Q: The target is ribonuclease VapC from Pleomorphomonas.

Target sequence: MFVDASAIIAMIAGETDGERLAGQLQSAPPSERITSVIAVWEAVAGLHRLTKLPLSAIELKVRSFLATASIEVIPLTLDHLSPALDAFDRYGRHRLPESERNKALNLGDCFHYAAARRAGTGILHKDAGLALTDLPPA

Starting nanobody, numbered sequentially like the target: QVQLVQSGGGLVQAGGSLRLSCAASVRISSIIYSGWYRQAPGKQRELVADIMGKDFPTYADSGKGRFTISRDNAKNTVYLQMNRLKPEDTAVYYCHAIRRGEDPEEAWGQGTQVTVSS

A: Every structure and binding change described here is a computed prediction, not an observation.

Q: How does the binder fare with tyrosine 33 to arginine and proline 104 to threonine?

A: It ranks far worse than the start. Tyr33, in CDR1, rests against the target's Leu53, and Pro104, in CDR3, against its Leu50, Thr51 and Lys52. The variant has no reliable predicted placement. Polar replacements may suit this largely greasy patch poorly, but either edit could be responsible.

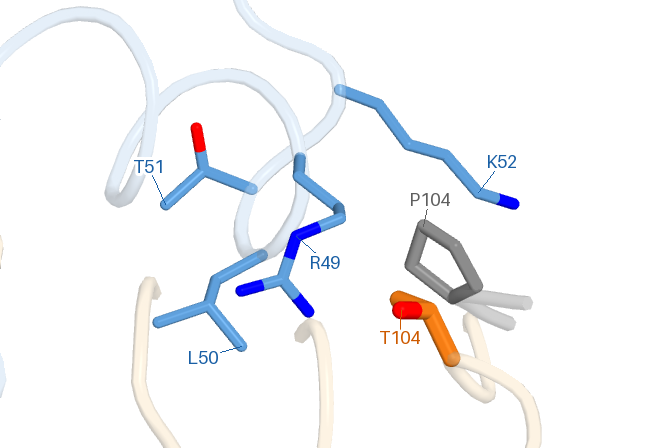
Proline 104 to threonine near target Arg49, Leu50, Thr51 and Lys52, with the old side chain gray, the new one orange and target residues blue. Throughout, dashed lines are the polar contacts of just the one model drawn; the text counts only contacts that most of the models share.

Q: What about lysine 54 to tyrosine and proline 57 to arginine, both in CDR2?

A: The pair ranks better and becomes the best design so far. Lys54 grazes the target's Glu19, whereas Tyr54 grazes its Gly14. Pro57 brushes target Lys61, but Arg57 finds no lasting partner. Nearby, binder Phe56 trades target Met11 for Lys61, and binder Met52 leaves target Leu47. These shifts don't clearly explain the gain.

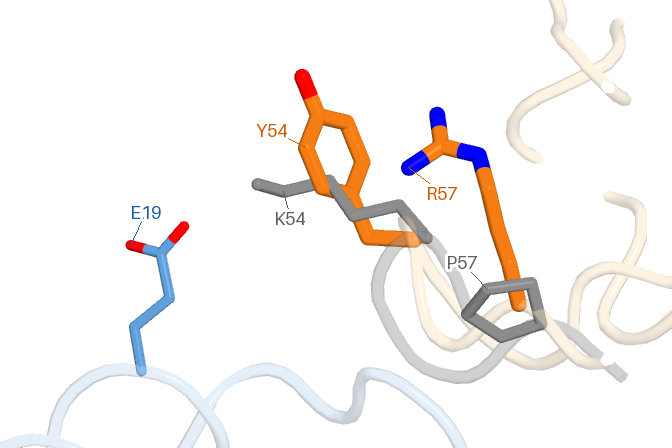
Lysine 54 to tyrosine and proline 57 to arginine, with target Glu19.

Q: Next, serine 29 to aspartate with tyrosine 54 to glycine?

A: The ranking is about the same, so neither is kept. Position 29, in CDR1, makes no consistent target contact either way, and Gly54 skims the target's Gly14 as the tyrosine does. Binder Met52 gains contact with target Thr51, without evident benefit.

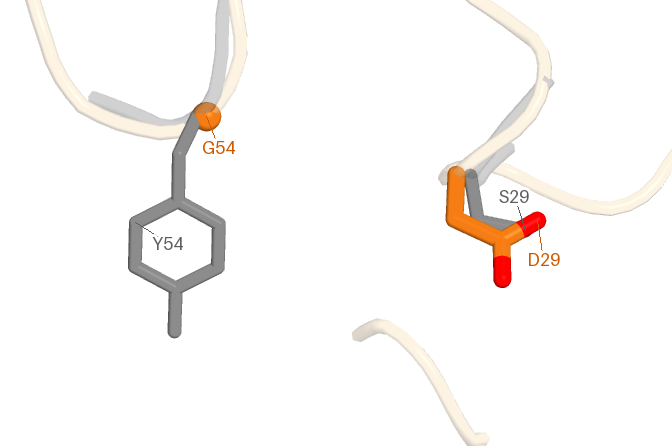
Serine 29 to aspartate and tyrosine 54 to glycine, with no target residue close enough to draw.

Q: And tyrosine 54 to glycine alone?

A: Again it ranks about level, and Tyr54 stays. The light touch on the target's Gly14 disappears, suggesting that the ring contributes little.

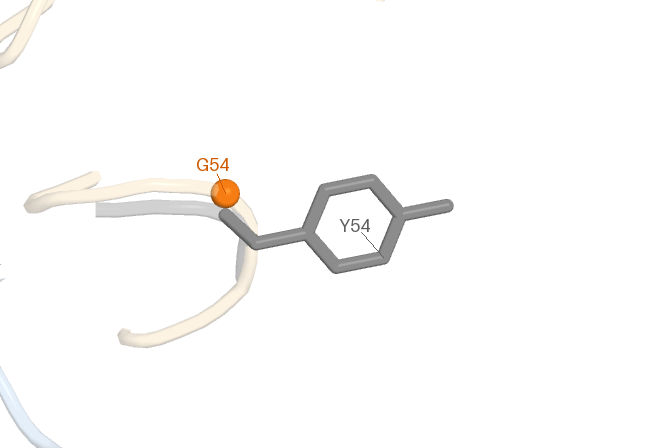
Tyrosine 54 to glycine, with no target residue near enough to show.

Q: What does phenylalanine 56 to valine do?

A: It ranks worse. The binder's Phe56 lies against target Lys61, Ser64 and Phe65, all helical residues. Valine instead meets target Ile12 and hydrogen-bonds to Lys61 through its own backbone. The smaller side chain probably cannot replace the ring's broad surface.

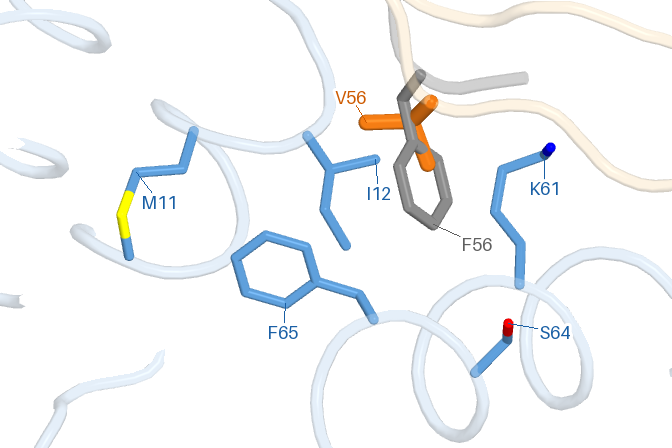
Phenylalanine 56 to valine, with target Met11, Ile12, Lys61, Ser64 and Phe65.

Q: Suppose serine 30 to aspartate accompanies tyrosine 54 to glycine?

A: This ranks better, and both edits enter the best design so far. In place of the tyrosine's glancing contact with target Gly14, Gly54 forms a backbone-to-backbone hydrogen bond with target Ile12. Position 30, in CDR1, has no steady partner before or after. Since the glycine alone changes little, the gain seems to need Asp30, perhaps through an indirect effect on the loops.

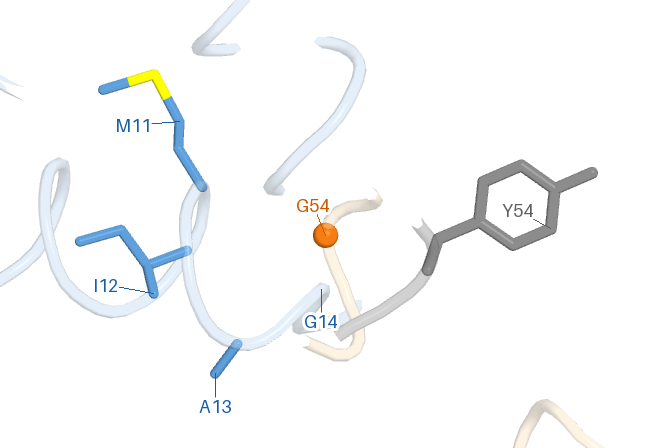
Tyrosine 54 to glycine beside target Met11, Ile12, Ala13 and Gly14.

Q: How about isoleucine 32 to aspartate and glycine 53 to leucine?

A: Together they rank far worse. The binder's Ile32 nestles against target Ala13, Leu50 and Thr51, while its Gly53 lightly touches target Ile12, Ala13 and Gly14. No dependable complex is predicted afterward. Burying a charge at 32 or crowding 53 could each account for that.

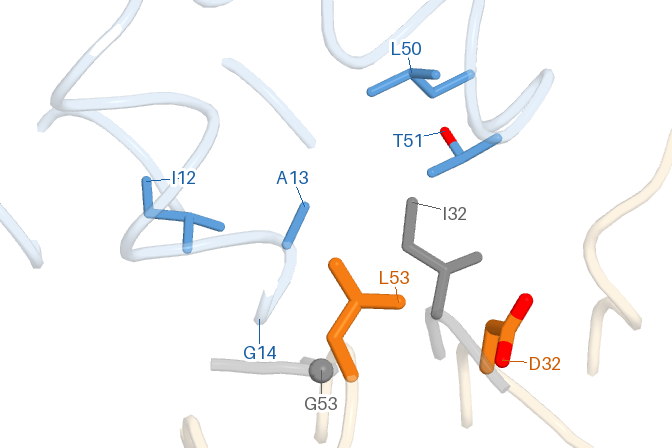
Isoleucine 32 to aspartate and glycine 53 to leucine, with target Ile12, Ala13, Gly14, Leu50 and Thr51.

Q: What follows from glycine 53 to valine with glycine 54 to arginine?

A: The result ranks far worse. Val53 presses against the target's Ala13, which glycine only brushes. Arg54 exchanges the backbone bond with target Ile12 for one to the backbone of Met11, and lies along Met11, Gly14, Gly18 and Glu19. The added contacts may come at the price of a distorted loop.

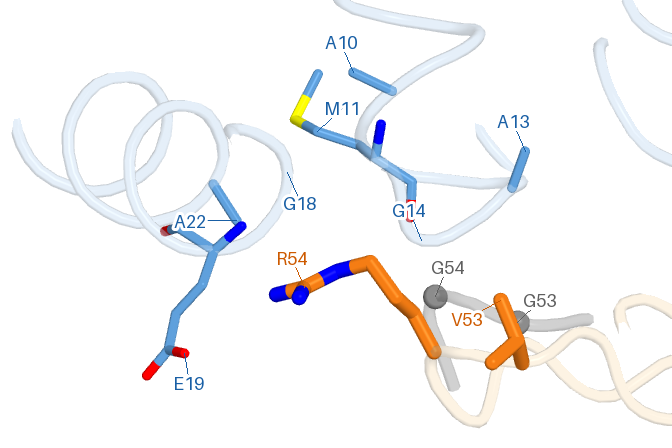
Glycine 53 to valine and glycine 54 to arginine, with target residues including Met11, Ala13, Gly14 and Glu19.

Q: And glycine 54 to arginine by itself?

A: It ranks worse. The arginine leans on the target's Glu19 and forms a salt bridge with it, which apparently doesn't repay losing the backbone bond to Ile12. The drop is smaller than in the previous round, suggesting that Val53 adds its own cost.

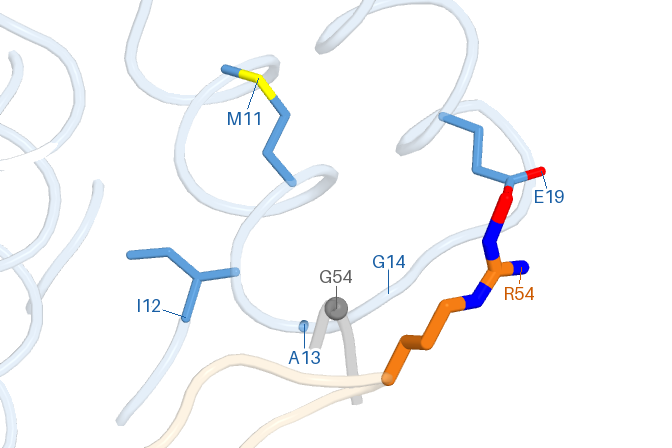
Glycine 54 to arginine, with target Met11, Ile12, Ala13, Gly14 and Glu19.

Q: What happens with aspartate 50 to glutamine and glycine 54 to leucine?

A: That variant ranks far worse. The binder's Asp50, in CDR2, forms a salt bridge with target Lys61, which neutral glutamine cannot reproduce, and Gly54 holds the backbone bond to target Ile12. With both replaced, the binder's position is uncertain, and this round cannot separate the causes.

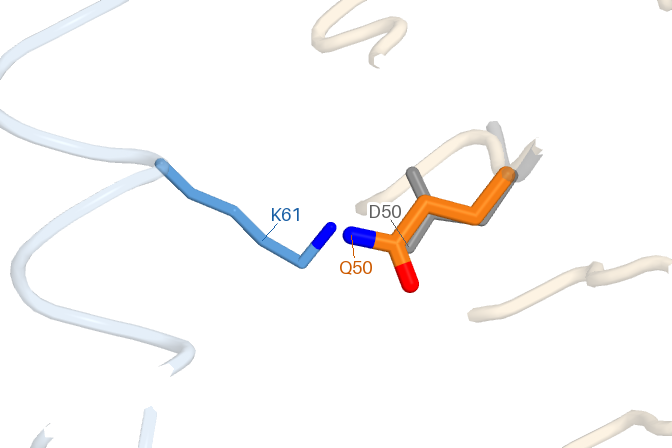
Aspartate 50 to glutamine near target Lys61, with the variant overlaid on the earlier design's pose.

Q: Now tyrosine 33 to isoleucine with glycine 54 to leucine?

A: They rank about even with the best design so far and are not adopted. Ile33 only skims target Leu53 and Lys61, where tyrosine sits firmly on Leu53. Leu54 gives up the bond to target Ile12 and rests against Glu19. Leucine being tolerated here points toward Gln50 as the previous round's main problem.

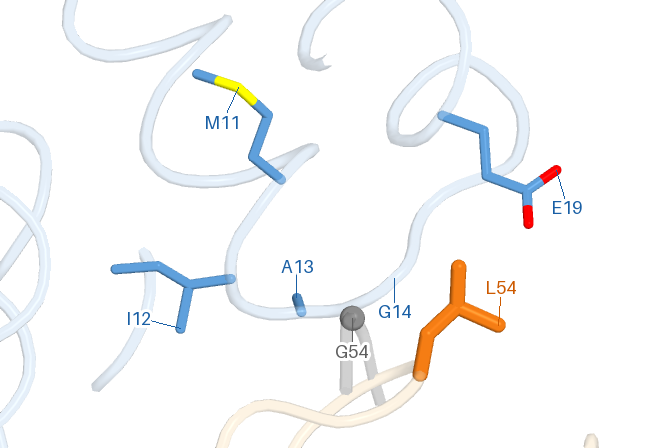
Glycine 54 to leucine, with target Met11, Ile12, Ala13, Gly14 and Glu19.

Q: What of aspartate 50 to tyrosine and phenylalanine 56 to tryptophan?

A: The design ranks far worse. The edits remove the charge that pairs with the target's Lys61 and enlarge the ring lying against its Lys61, Ser64 and Phe65. No trustworthy arrangement emerges. The missing salt bridge is a plausible cause, though crowding could contribute.

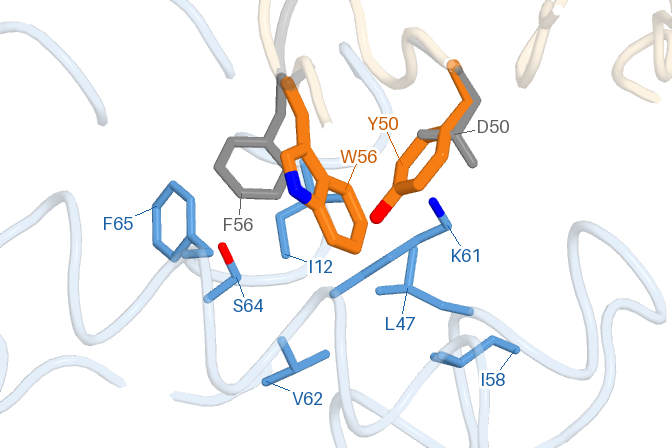
Aspartate 50 to tyrosine and phenylalanine 56 to tryptophan, overlaid on the earlier design's pose, near target residues including Ile12, Lys61, Ser64 and Phe65.

Q: How do methionine 52 to alanine and glycine 54 to threonine compare?

A: They rank far worse. The binder's Met52 spans target Ile12 and Lys61, while alanine reaches only Lys61. Thr54 loses the backbone bond to Ile12 and merely brushes target Gly14, and binder Pro104 slips off target Thr51. Losing both holds on Ile12 may loosen the interface.

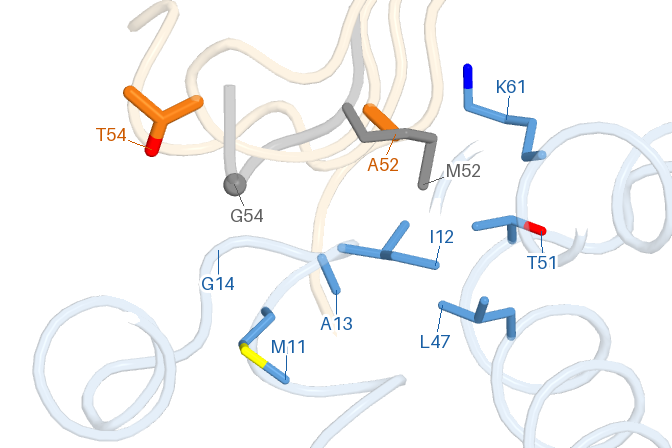
Methionine 52 to alanine and glycine 54 to threonine, with target residues including Ile12, Gly14, Leu47 and Lys61.

Q: And glycine 53 to arginine with glycine 54 to alanine?

A: This combination ranks worse. Arg53 turns a light touch into a hydrogen bond to the backbone of target Gly14, and Ala54 contacts target Ile12 without the backbone bond. In CDR3, the binder's Arg100 loses its bond to the backbone of target Ala13, and Pro104 leaves target Thr51. Bulk in CDR2 may be shifting the whole binder.

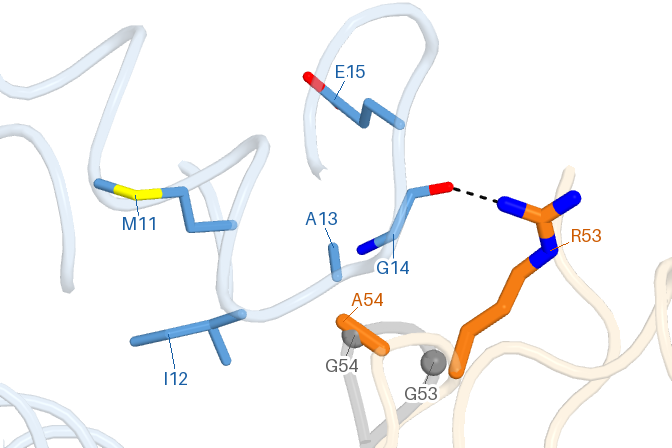
Glycine 53 to arginine and glycine 54 to alanine, beside target Met11, Ile12, Ala13, Gly14 and Glu15.

Q: What about methionine 52 to valine and phenylalanine 56 to serine?

A: Far worse is how they rank. Val52 keeps methionine's contacts with target Ile12 and Lys61, but Ser56 only grazes those residues, abandoning target Ser64 and Phe65. Binder Ile98 also loses target Leu53, and Pro104 loses Thr51. The missing ring is a likely contributor, though Val52 may share the blame.

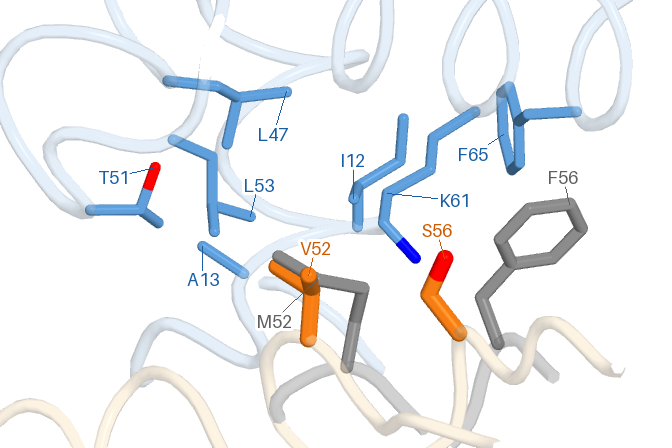
Methionine 52 to valine and phenylalanine 56 to serine, with target residues including Ile12, Leu53, Lys61 and Phe65.

Q: Methionine 52 to arginine, on its own?

A: It ranks far worse. The binder's methionine fits against target Ile12 and Lys61, and with arginine the model finds no convincing placement. A positive charge is probably unwelcome between a hydrophobic side chain and a lysine.

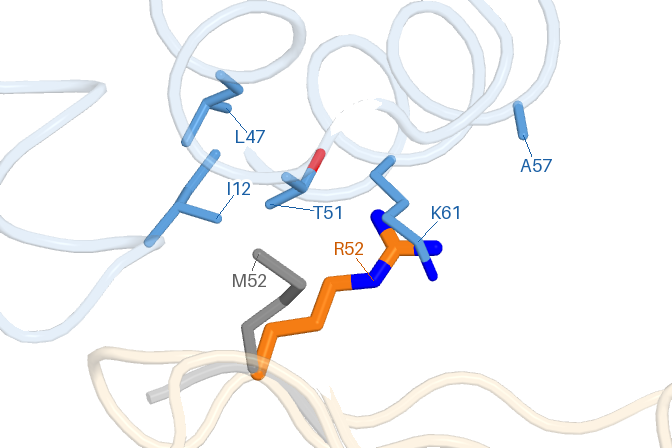
Methionine 52 to arginine, overlaid on the earlier design's pose, with target Ile12, Leu47, Thr51, Ala57 and Lys61.

Q: What comes of glycine 54 to tyrosine with phenylalanine 56 to valine?

A: The pair ranks worse. Tyr54 gives up the bond to target Ile12, instead lying against target Gly14 and hydrogen-bonding to its backbone. Val56 touches Ile12 but loses the ring's contacts with target Lys61, Ser64 and Phe65, echoing the earlier drop with that valine.

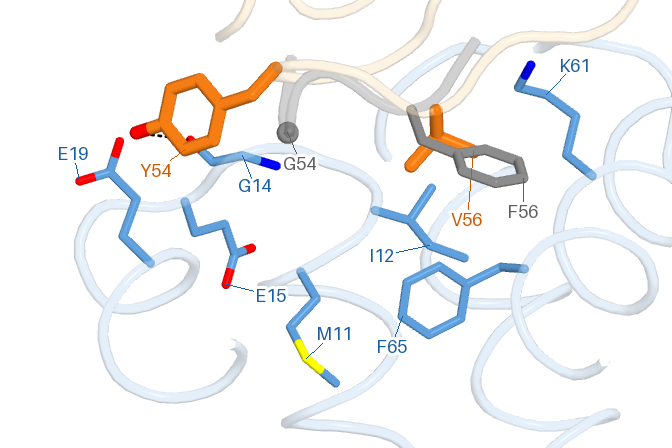
Glycine 54 to tyrosine and phenylalanine 56 to valine, with target residues including Ile12, Gly14, Lys61 and Phe65.

Q: And isoleucine 31 to leucine, in CDR1?

A: It ranks better and is kept. Neither side chain touches the target consistently, so contacts don't explain the gain.

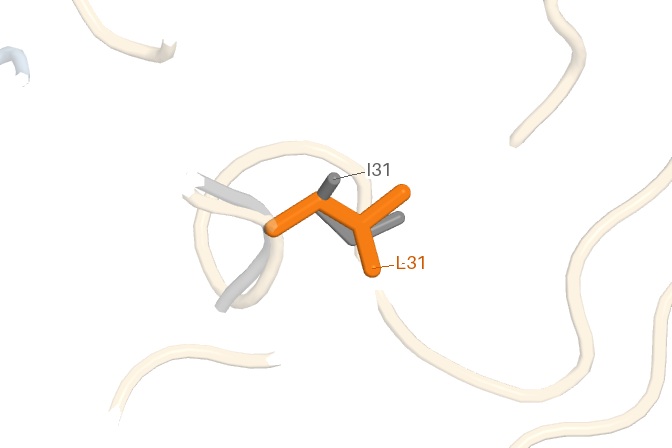
Isoleucine 31 to leucine, with no target residue close enough to draw.

Q: Which design is best overall?

A: That one, which ranks far better than the start and has a confidently predicted interface. It carries serine 30 to aspartate, isoleucine 31 to leucine, lysine 54 to glycine and proline 57 to arginine.

Final sequence: QVQLVQSGGGLVQAGGSLRLSCAASVRISDLIYSGWYRQAPGKQRELVADIMGGDFRTYADSGKGRFTISRDNAKNTVYLQMNRLKPEDTAVYYCHAIRRGEDPEEAWGQGTQVTVSS

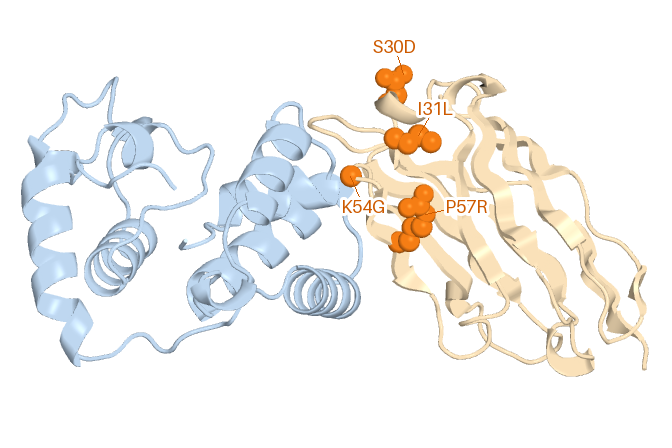
The whole final complex, with the target pale blue, the binder pale orange and side chains that differ from the start as orange spheres.

Q: What does this target want from a binder?

A: The predictions favor surrounding the target's Lys61 with a negative charge at binder position 50, a hydrogen-bonding threonine at 58, a flexible nonpolar methionine at 52 that also reaches target Ile12, and a phenylalanine at 56 that extends to target Ser64 and Phe65.

They also favor largely nonpolar cover for the target's Leu50 to Leu53 stretch, supplied by binder Ile32, Tyr33, Ile98 and Pro104. Along the target's Ile12 to Gly14 backbone, binder Gly53 leaves room while Gly54 and Arg100 provide hydrogen bonds, although 54 accepts some larger residues. The better designs also carry Asp30, Leu31 and Arg57, which lack steady target contacts.

The predictions disfavor arginine at binder positions 52 or 54 and a smaller side chain at 56. On evidence from paired edits, they also argue against removing the charge at 50, adding bulk at 53, or placing charges at 32 or 33.